Shaping a minibinder against a cupin domain

A glycine sits in a loop of this site, offering a partner nothing but backbone. It belongs to our target, the (S)-ureidoglycine aminohydrolase cupin domain-containing protein of Phlebopus sp. FC_14.

The target reads: MPCHVKKAQSLFPTLTPVIHTFAIQELLGHAEKENPATFGIFTIDGGNPTSYNKLPFHGFVVVTEGQGFVEDLDKPGQSTTMEVGDILHVHPGTSFRWGSTTKCKGFYVHLKALGDPVFVNGLY

Our first parent, a helical minibinder of 90 residues, reads: SEVARLLAELRRLLQQAIRLLIRMNRRMAAGEGGVTEREIERVEDMYREIQYAQVELLGSEEEVSEEELQRVQALVDRVRAELREIARNQ

Co-folded model of the target and the binder:
């Protein structure tokens, strides 16, 4: 089976926001029924945070540059700073908010089928 | 390059599809007419087509055939037109 390497660093500057200051790009993954996964990159600039209503899958985030914050909306007012190398796990059913006062970028994994638009449904 | 150009076009279309889905979902939840489940499904299908095309081009940049480039260009043209049509109704 082939090993695929995606050279992602040069792709970060090509991203443009899809909502508020949040940008996202799926890069690879699969849609097999067992253990579907989609991997990609994100950027967040300073400005209005992005909110999410009830994530329908497991999500994982690694910050590779800058810093951001995340807030569990079921525990409002309690945000956690995310710095380079920090890892976030968002469980299914979680409502949350994220942003940056300056700039944040990194990688994410959504345990969902590649090409499935379901992530868009909860963005606000 | 032609691959880079098509990737830029697909990126712009993906952004448009996402923004349109966000607006359509918001209107559907608010009970505001002018949005149907079928229209949402059409945009979701285009989202999937755009994403698969992007991943394909990013994985095969140096070995993309002229036939594949023509297929992706046709996809770009169709999706651009369909998104404009749906957006006019929003």
């Amino acid at each position: 089976m082939p090993c695929h390497v995606k050279k992602a660093q040069s792709l970060f500057p090509t991203l443009t926001p899809v909502i508020h200051t949040f940008a996202i790009q799926e890069l690879l993954g699969h849609a097999e029924k067992e253990n579907p996964a989609t991997f990609g990159i994100f950027t967040i600039d300073g400005g209005n945070p992005t909110s999410y209503n009830k994530l329908p899958f497991h999500g994982f985030v690694v910050v590779t540059e800058g810093q951001g914050f995340v807030e569990d909306l079921d525990k409002p007012g309690q945000s956690t700073t995310m710095e380079v190398g920090d890892i976030l796990h968002v469980h299914p059913g979680t409502s949350f908010r994220w942003g940056s006062t300056t700039k944040c970028k990194g990688f994410y994994v959504h345990l969902k089928a590649l090409g499935d638009p379901v992530f868009v449904n909860g963005l606000y | 390059s032609e691959v880079a150009r098509l990737l830029a076009e697909l990126r712009r279309l993906l952004q448009q599809a996402i923004r349109l889905l966000i607006r359509m979902n918001r209107r559907m939840a608010a009970g505001e007419g002018g949005v149907t489940e079928r229209e949402i499904e059409r945009v979701e299908d285009m989202y999937r087509e755009i994403q698969y095309a992007q991943v394909e081009l990013l994985g095969s940049e140096e070995e993309v055939s002229e036939e594949e480039l023509q297929r992706v260009q046709a996809l770009v043209d169709r999706v651009r037109a369909e998104l404009r049509e749906i957006a006019r109704n929003q």

Each variant is compared with its parent, the best design so far. Every structure and outcome here expresses a computed view of the interface rather than a laboratory measurement.

1. How would you characterise the impact of Y47I and Q51M on the bound state? It is predicted to be destabilised. In helix 2, the binder's Y47 hydrogen-bonds to target E26 and covers that glycine, G115, along with D116 and P117. Isoleucine reaches only P117. Binder M51 keeps glutamine's contacts, so the missing ring is the likelier cause.

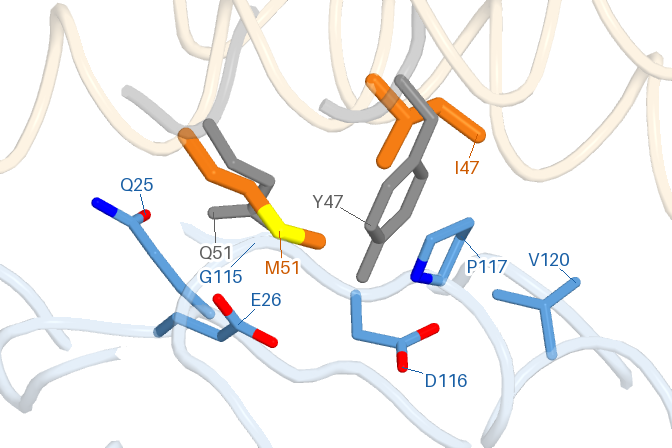
Y47I and Q51M near target E26, G115 and P117, with old side chains gray, new ones orange and target residues blue. The close-ups each come from a single predicted structure, whose polar contacts are dashed; the text counts only contacts that most of the models share.

2. Would I18L and R19A be a step backward? Yes, predicted binding worsens sharply. In helix 1, leucine still meets target V18 and V120, but alanine cannot make arginine's hydrogen bond to the target's P17 backbone. Contacts shift elsewhere too, with binder I22 leaving target I19.

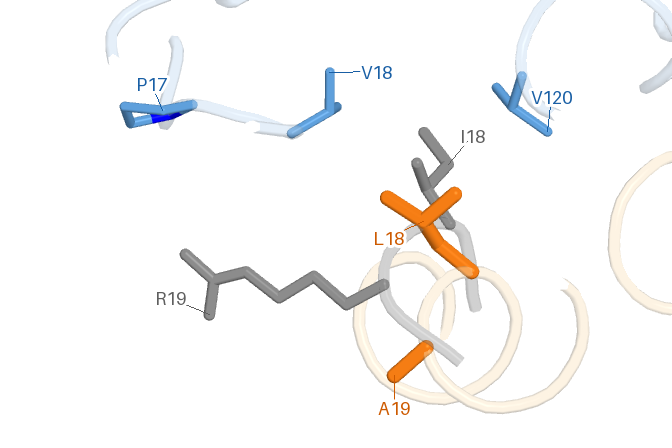
I18L and R19A beside target P17, V18 and V120.

3. Are I18K and R48L favourable or unfavourable for binding? Strongly unfavourable, by prediction. The parent's I18 rests against target V18 and V120, and its R48 against target G115, whereas the variant cannot be placed reliably. Burying a charge between valines may contribute.

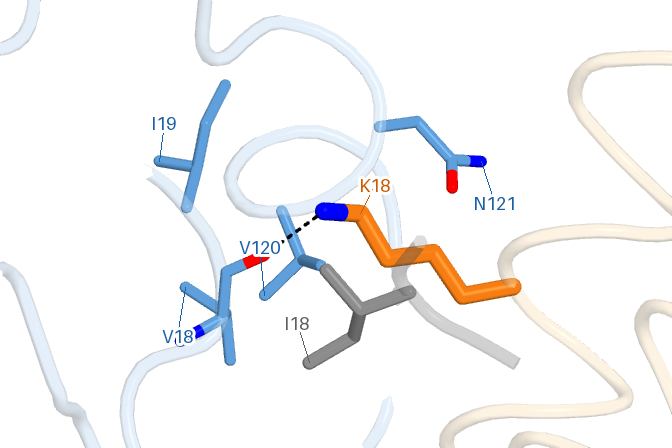
I18K among target V18, I19, V120 and N121.

4. Does the variant with R11H and Y47R bind more tightly than the parent? No, binding is expected to be far weaker. Binder R11 and Y47 normally meet target T14 and the glycine loop respectively. No dependable arrangement emerges now, so neither replacement can be singled out.

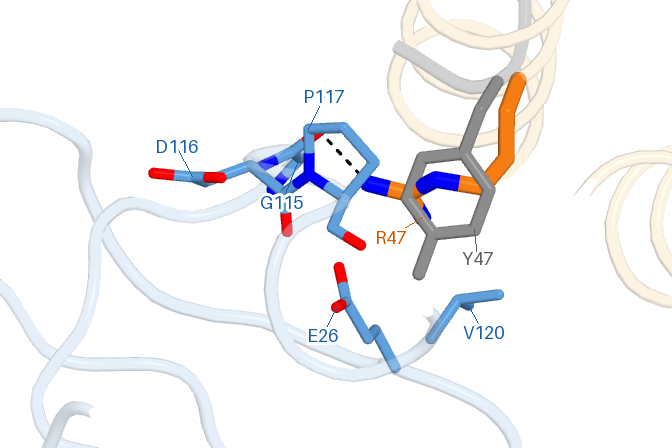
Y47R beside target E26, G115 and P117.

5. What do Q15L and V55I do to the bound state? Its modelled stability is about the same. Leucine trades a hydrogen bond to target T16 for nonpolar contact with T16 and V18. Isoleucine adds target E26, L27 and a backbone hydrogen bond to K6, while binder Y47 loses its bond to E26. Gains and losses may cancel, and the parent stays.

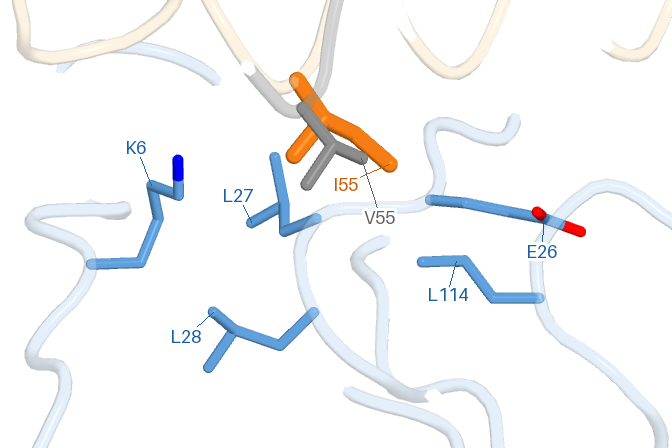
V55I near target K6, E26, L27 and L114.

6. Would Q15I and I18T set this binder back? No, they are a predicted step forward, giving a new parent. Isoleucine leans on target T16 instead of hydrogen-bonding, and threonine keeps target V18 and V120. Binder Y47 gives up its bond to target E26 and gains V120, while binder V55 gains target L27. Perhaps the smaller threonine lets the helices settle differently.

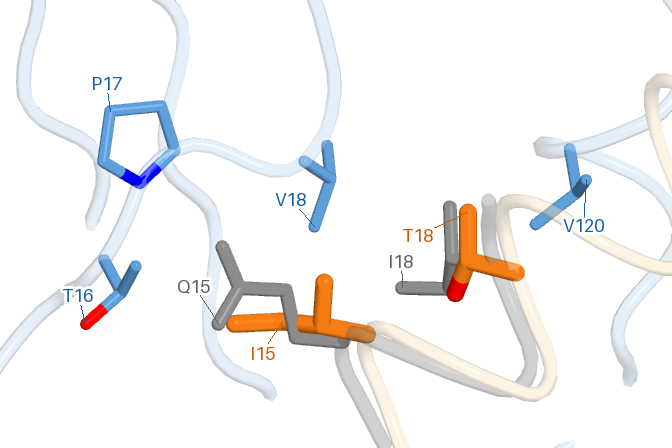
Q15I and I18T alongside target T16, V18 and V120.

7. Do I22Y, Y47L and R48L favour or disfavour binding? They heavily disfavour it in the prediction. The original residues touch target I19, P117, V120 and G115, but the variant has no trustworthy placement. Crowding at binder position 22 and removing the ring at 47 are both plausible causes.

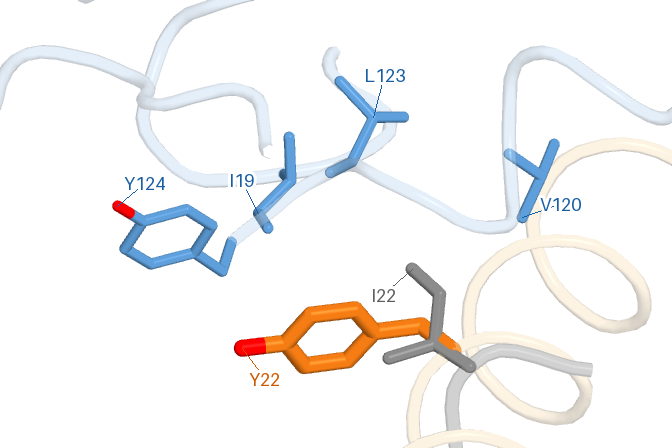
I22Y near target I19, V120, L123 and Y124.

8. Is binding tighter with N25H, E44S and L58I? Yes, it is predicted to be, and this variant becomes the parent. Histidine keeps the hydrogen bond to target N121 and also lies against it. Serine only grazes target P117, while isoleucine, in a binder loop, adds target L27 to L11 and Q25. A closer fit at both ends of the interface may explain the gain.

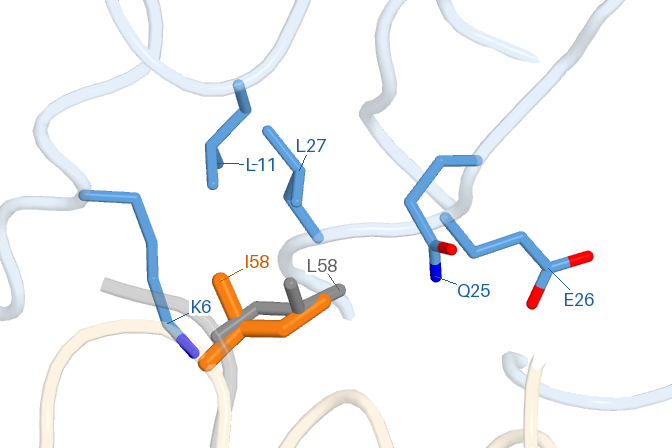
L58I among target K6, L11, Q25 and L27.

9. How do H25R and R26I affect the bound state? The computation has it destabilised. Arginine preserves the hydrogen bond to target N121 without histidine's snug contact, and isoleucine loses a faint touch on target L123 and Y124. Either replacement could be responsible.

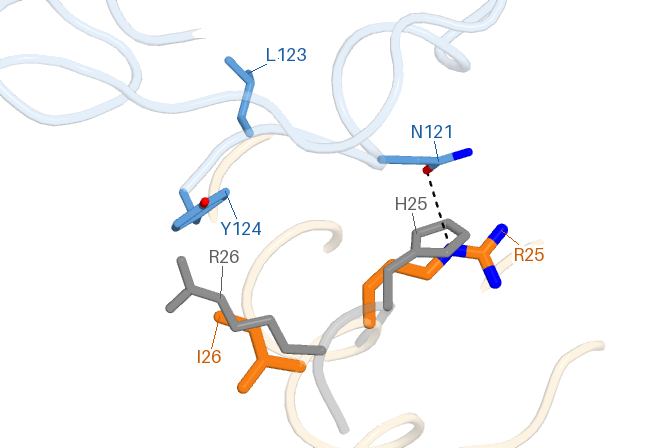
H25R and R26I near target N121, L123 and Y124.

10. Would I15W, R26W and V55L be a step backward? Yes, modelled binding worsens. Binder W15 hydrogen-bonds to the target's P17 backbone, but binder R19 stops doing so, and W26 finds no lasting partner. Leucine keeps target L27 and L114 yet loses the backbone bond to K6. The added bulk seems mostly to exchange contacts.

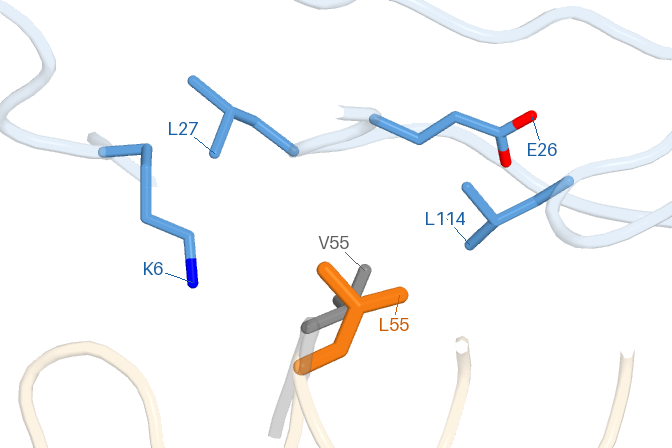
V55L beside target K6, L27 and L114.

11. Are S44V and R48Q favourable or unfavourable? Markedly unfavourable for predicted binding. Valine sits more firmly against target P117, and glutamine still meets target G115, so the contacts do not explain the loss.

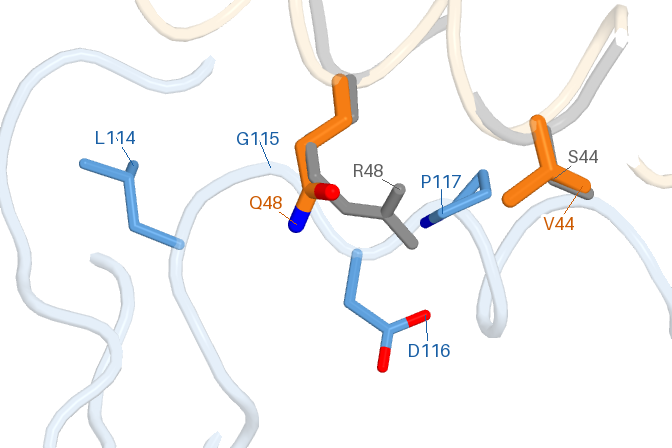
R48Q and S44V along target L114, G115, D116 and P117.

12. Does the variant with Y47I and R48E hold the target more tightly? No, computed binding is weaker. Isoleucine retains target P117 but abandons G115 and V120. Glutamate still touches target G115, although its negative charge may sit poorly near the neighbouring D116.

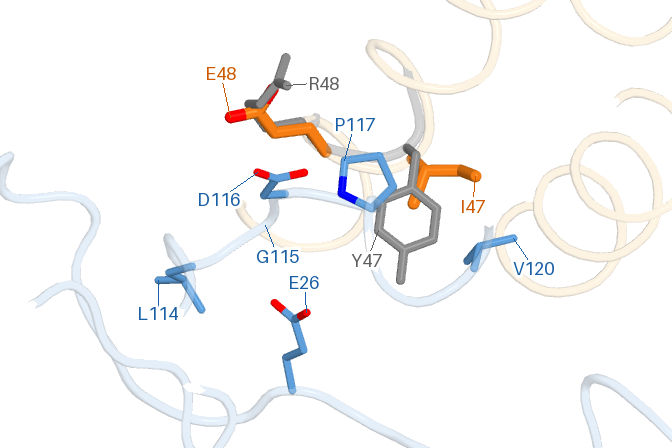
Y47I and R48E near target G115, D116, P117 and V120.

13. What becomes of the bound state with H25S, Y47M and I58M? It is predicted to be greatly destabilised. Serine keeps only the hydrogen bond to target N121, binder M47 only target P117, and binder M58 only the backbone bond to target K6. Binder Q54 and V55 also lose hydrogen bonds, suggesting a widespread loosening.

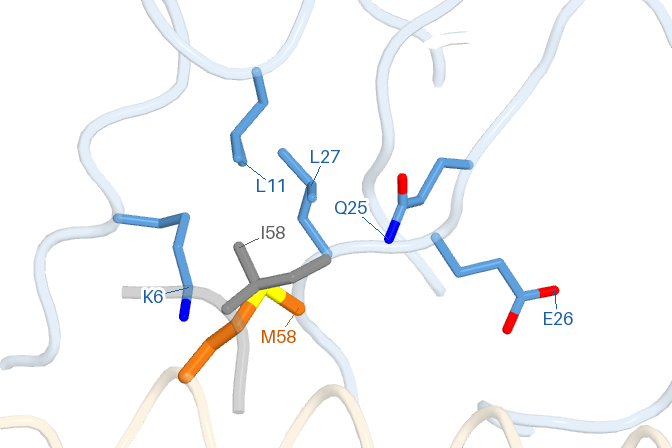
I58M among target K6, L11, Q25 and L27.

14. Would H25R, V55A and I58V cost this binder ground? Yes, expected binding worsens. Arginine matches histidine's contacts with target N121 this time. Alanine, however, loses target L27 and L114, and valine loses target Q25 and L27. The shorter side chains probably leave this largely nonpolar patch underfilled.

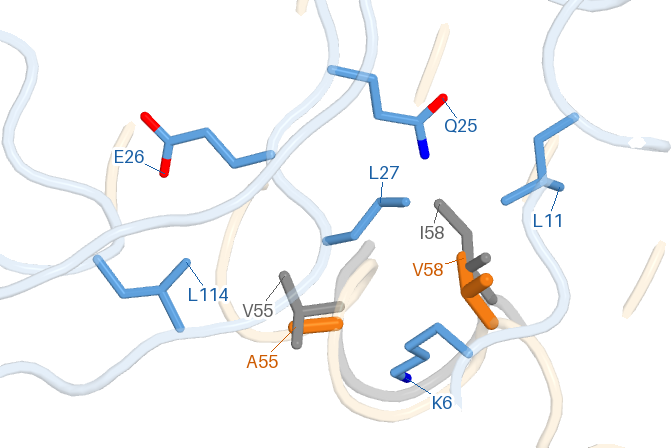
I58V and V55A near target L11, Q25, L27 and L114.

15. Do R26K and V55T help or hinder binding? Neither, as the prediction looks neutral, and the parent stays. Lysine brushes target Y124 much as arginine does. Threonine loses target L114 but keeps L27 and the backbone bond to K6, perhaps because it shares valine's branched shape.

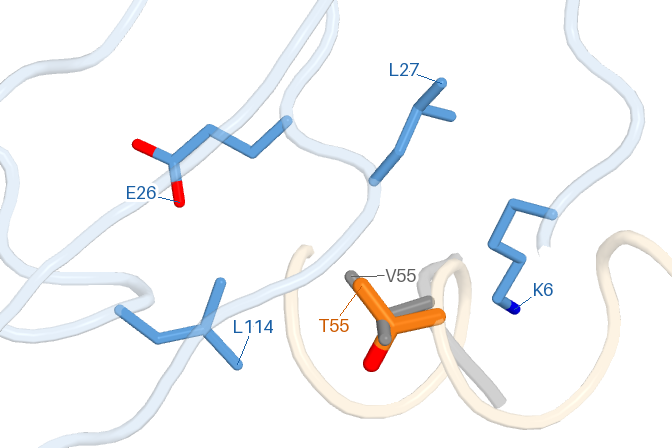
V55T beside target K6, L27 and L114.

16. Do R12P and I86V tighten binding relative to the parent? Yes, by prediction, and both are carried forward. These positions, in binder helices 1 and 3, have no persistent contact with the target before or after, so contacts offer no explanation. Proline usually strains a helix, which makes this result hard to generalise.

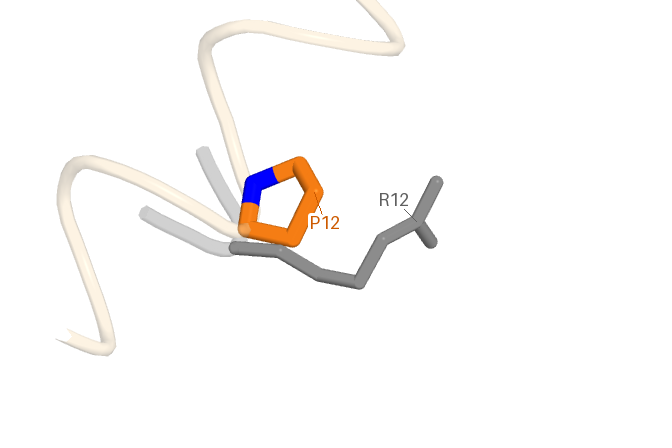
R12P on the binder, with no target residue close enough to draw.

17. How would you describe the effect of I22L, S44D and Y47D on the bound state? It is severely destabilised in the model, with no reliable placement. The parent's I22 nestles against target I19, V120 and L123, and its Y47 covers the glycine loop. The replacements may spoil that fit while bringing negative charges near target D116.

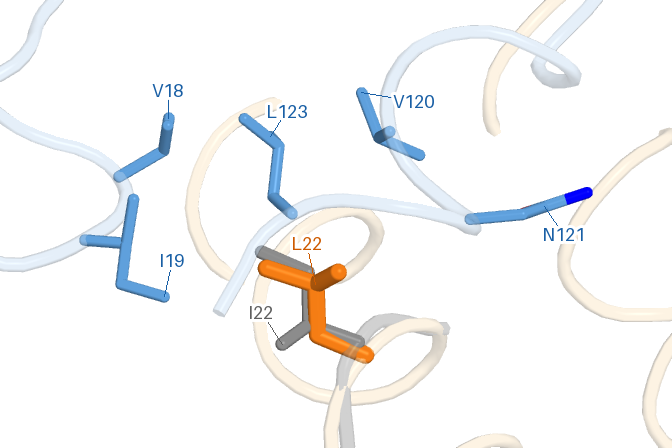
I22L, laid onto the parent's pose, near target I19, V120 and L123.

18. Would R11Y, I15F and Y47L be a step backward? Yes, a large one for predicted binding. The new tyrosine hydrogen-bonds to target T14 and T16, and phenylalanine adds target P17. Yet leucine loses target G115 and V120, and binder L21, I22 and Q51 shed contacts too. Gains at the edge apparently cannot repay losses at the centre.

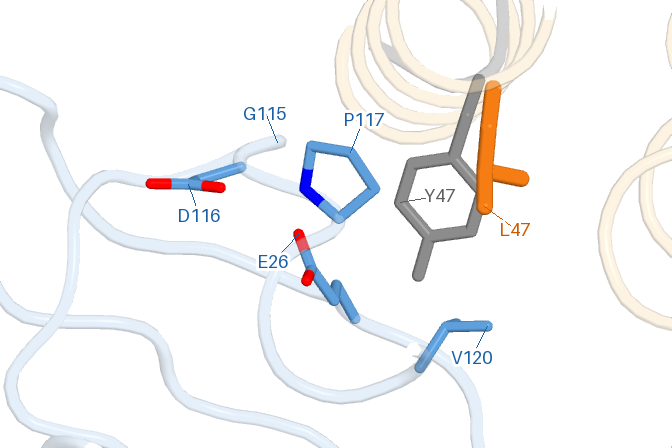
Y47L beside target G115, P117 and V120.

19. Are R11L and V55P favourable or unfavourable? Very unfavourable, as computed, with no credible bound arrangement. The parent's R11 only skims the target, whereas its V55 meets target K6, E26, L27 and L114. Proline may distort this engaged end of helix 2.

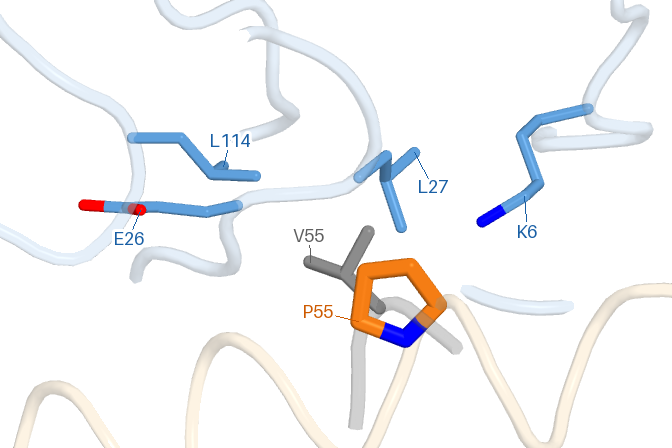
V55P, laid onto the parent's pose, near target K6, E26, L27 and L114.

The best design is variant 16, carrying R12P, Q15I, I18T, N25H, E44S, L58I and I86V. It is predicted to bind far better than the start, with a confidently modelled interface.

Its sequence is: SEVARLLAELRPLLIQATRLLIRMHRRMAAGEGGVTEREIERVSDMYREIQYAQVELIGSEEEVSEEELQRVQALVDRVRAELREVARNQ

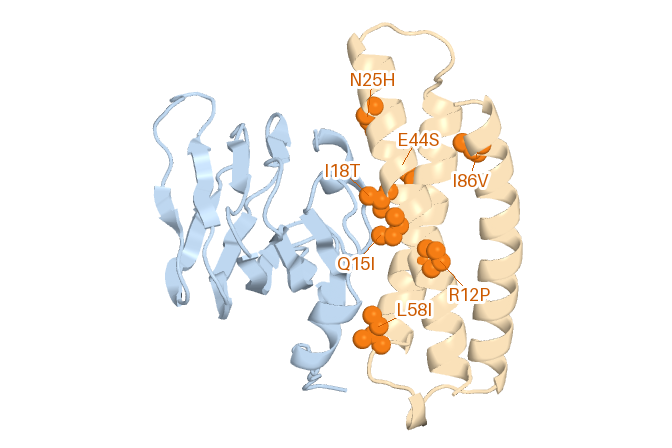
The final complex, with the target pale blue, the binder pale orange and side chains that differ from the start as orange spheres.

What, then, does this target want? Replacements always come in groups here, so each preference is an inference. At the centre, the predictions favour binder Y47 spread across target G115, P117 and V120, with binder R48 alongside. Every variant replacing either fares worse, although the tyrosine's hydrogen bond is dispensable. Binder Y52 and Q54, never varied, supply hydrogen bonds to target L114 and Q25.

Along binder helix 1, the predictions favour compact branched residues, I15, T18 and I22, against target T16, V18, I19 and V120, then a histidine against target N121. Around target L27, they favour valine or a similarly branched residue at binder position 55 and isoleucine at 58. They argue against aromatics at binder positions 15 and 22, lysine at 18, losing R19, acids at 47 or 48, and alanine, leucine or proline at 55.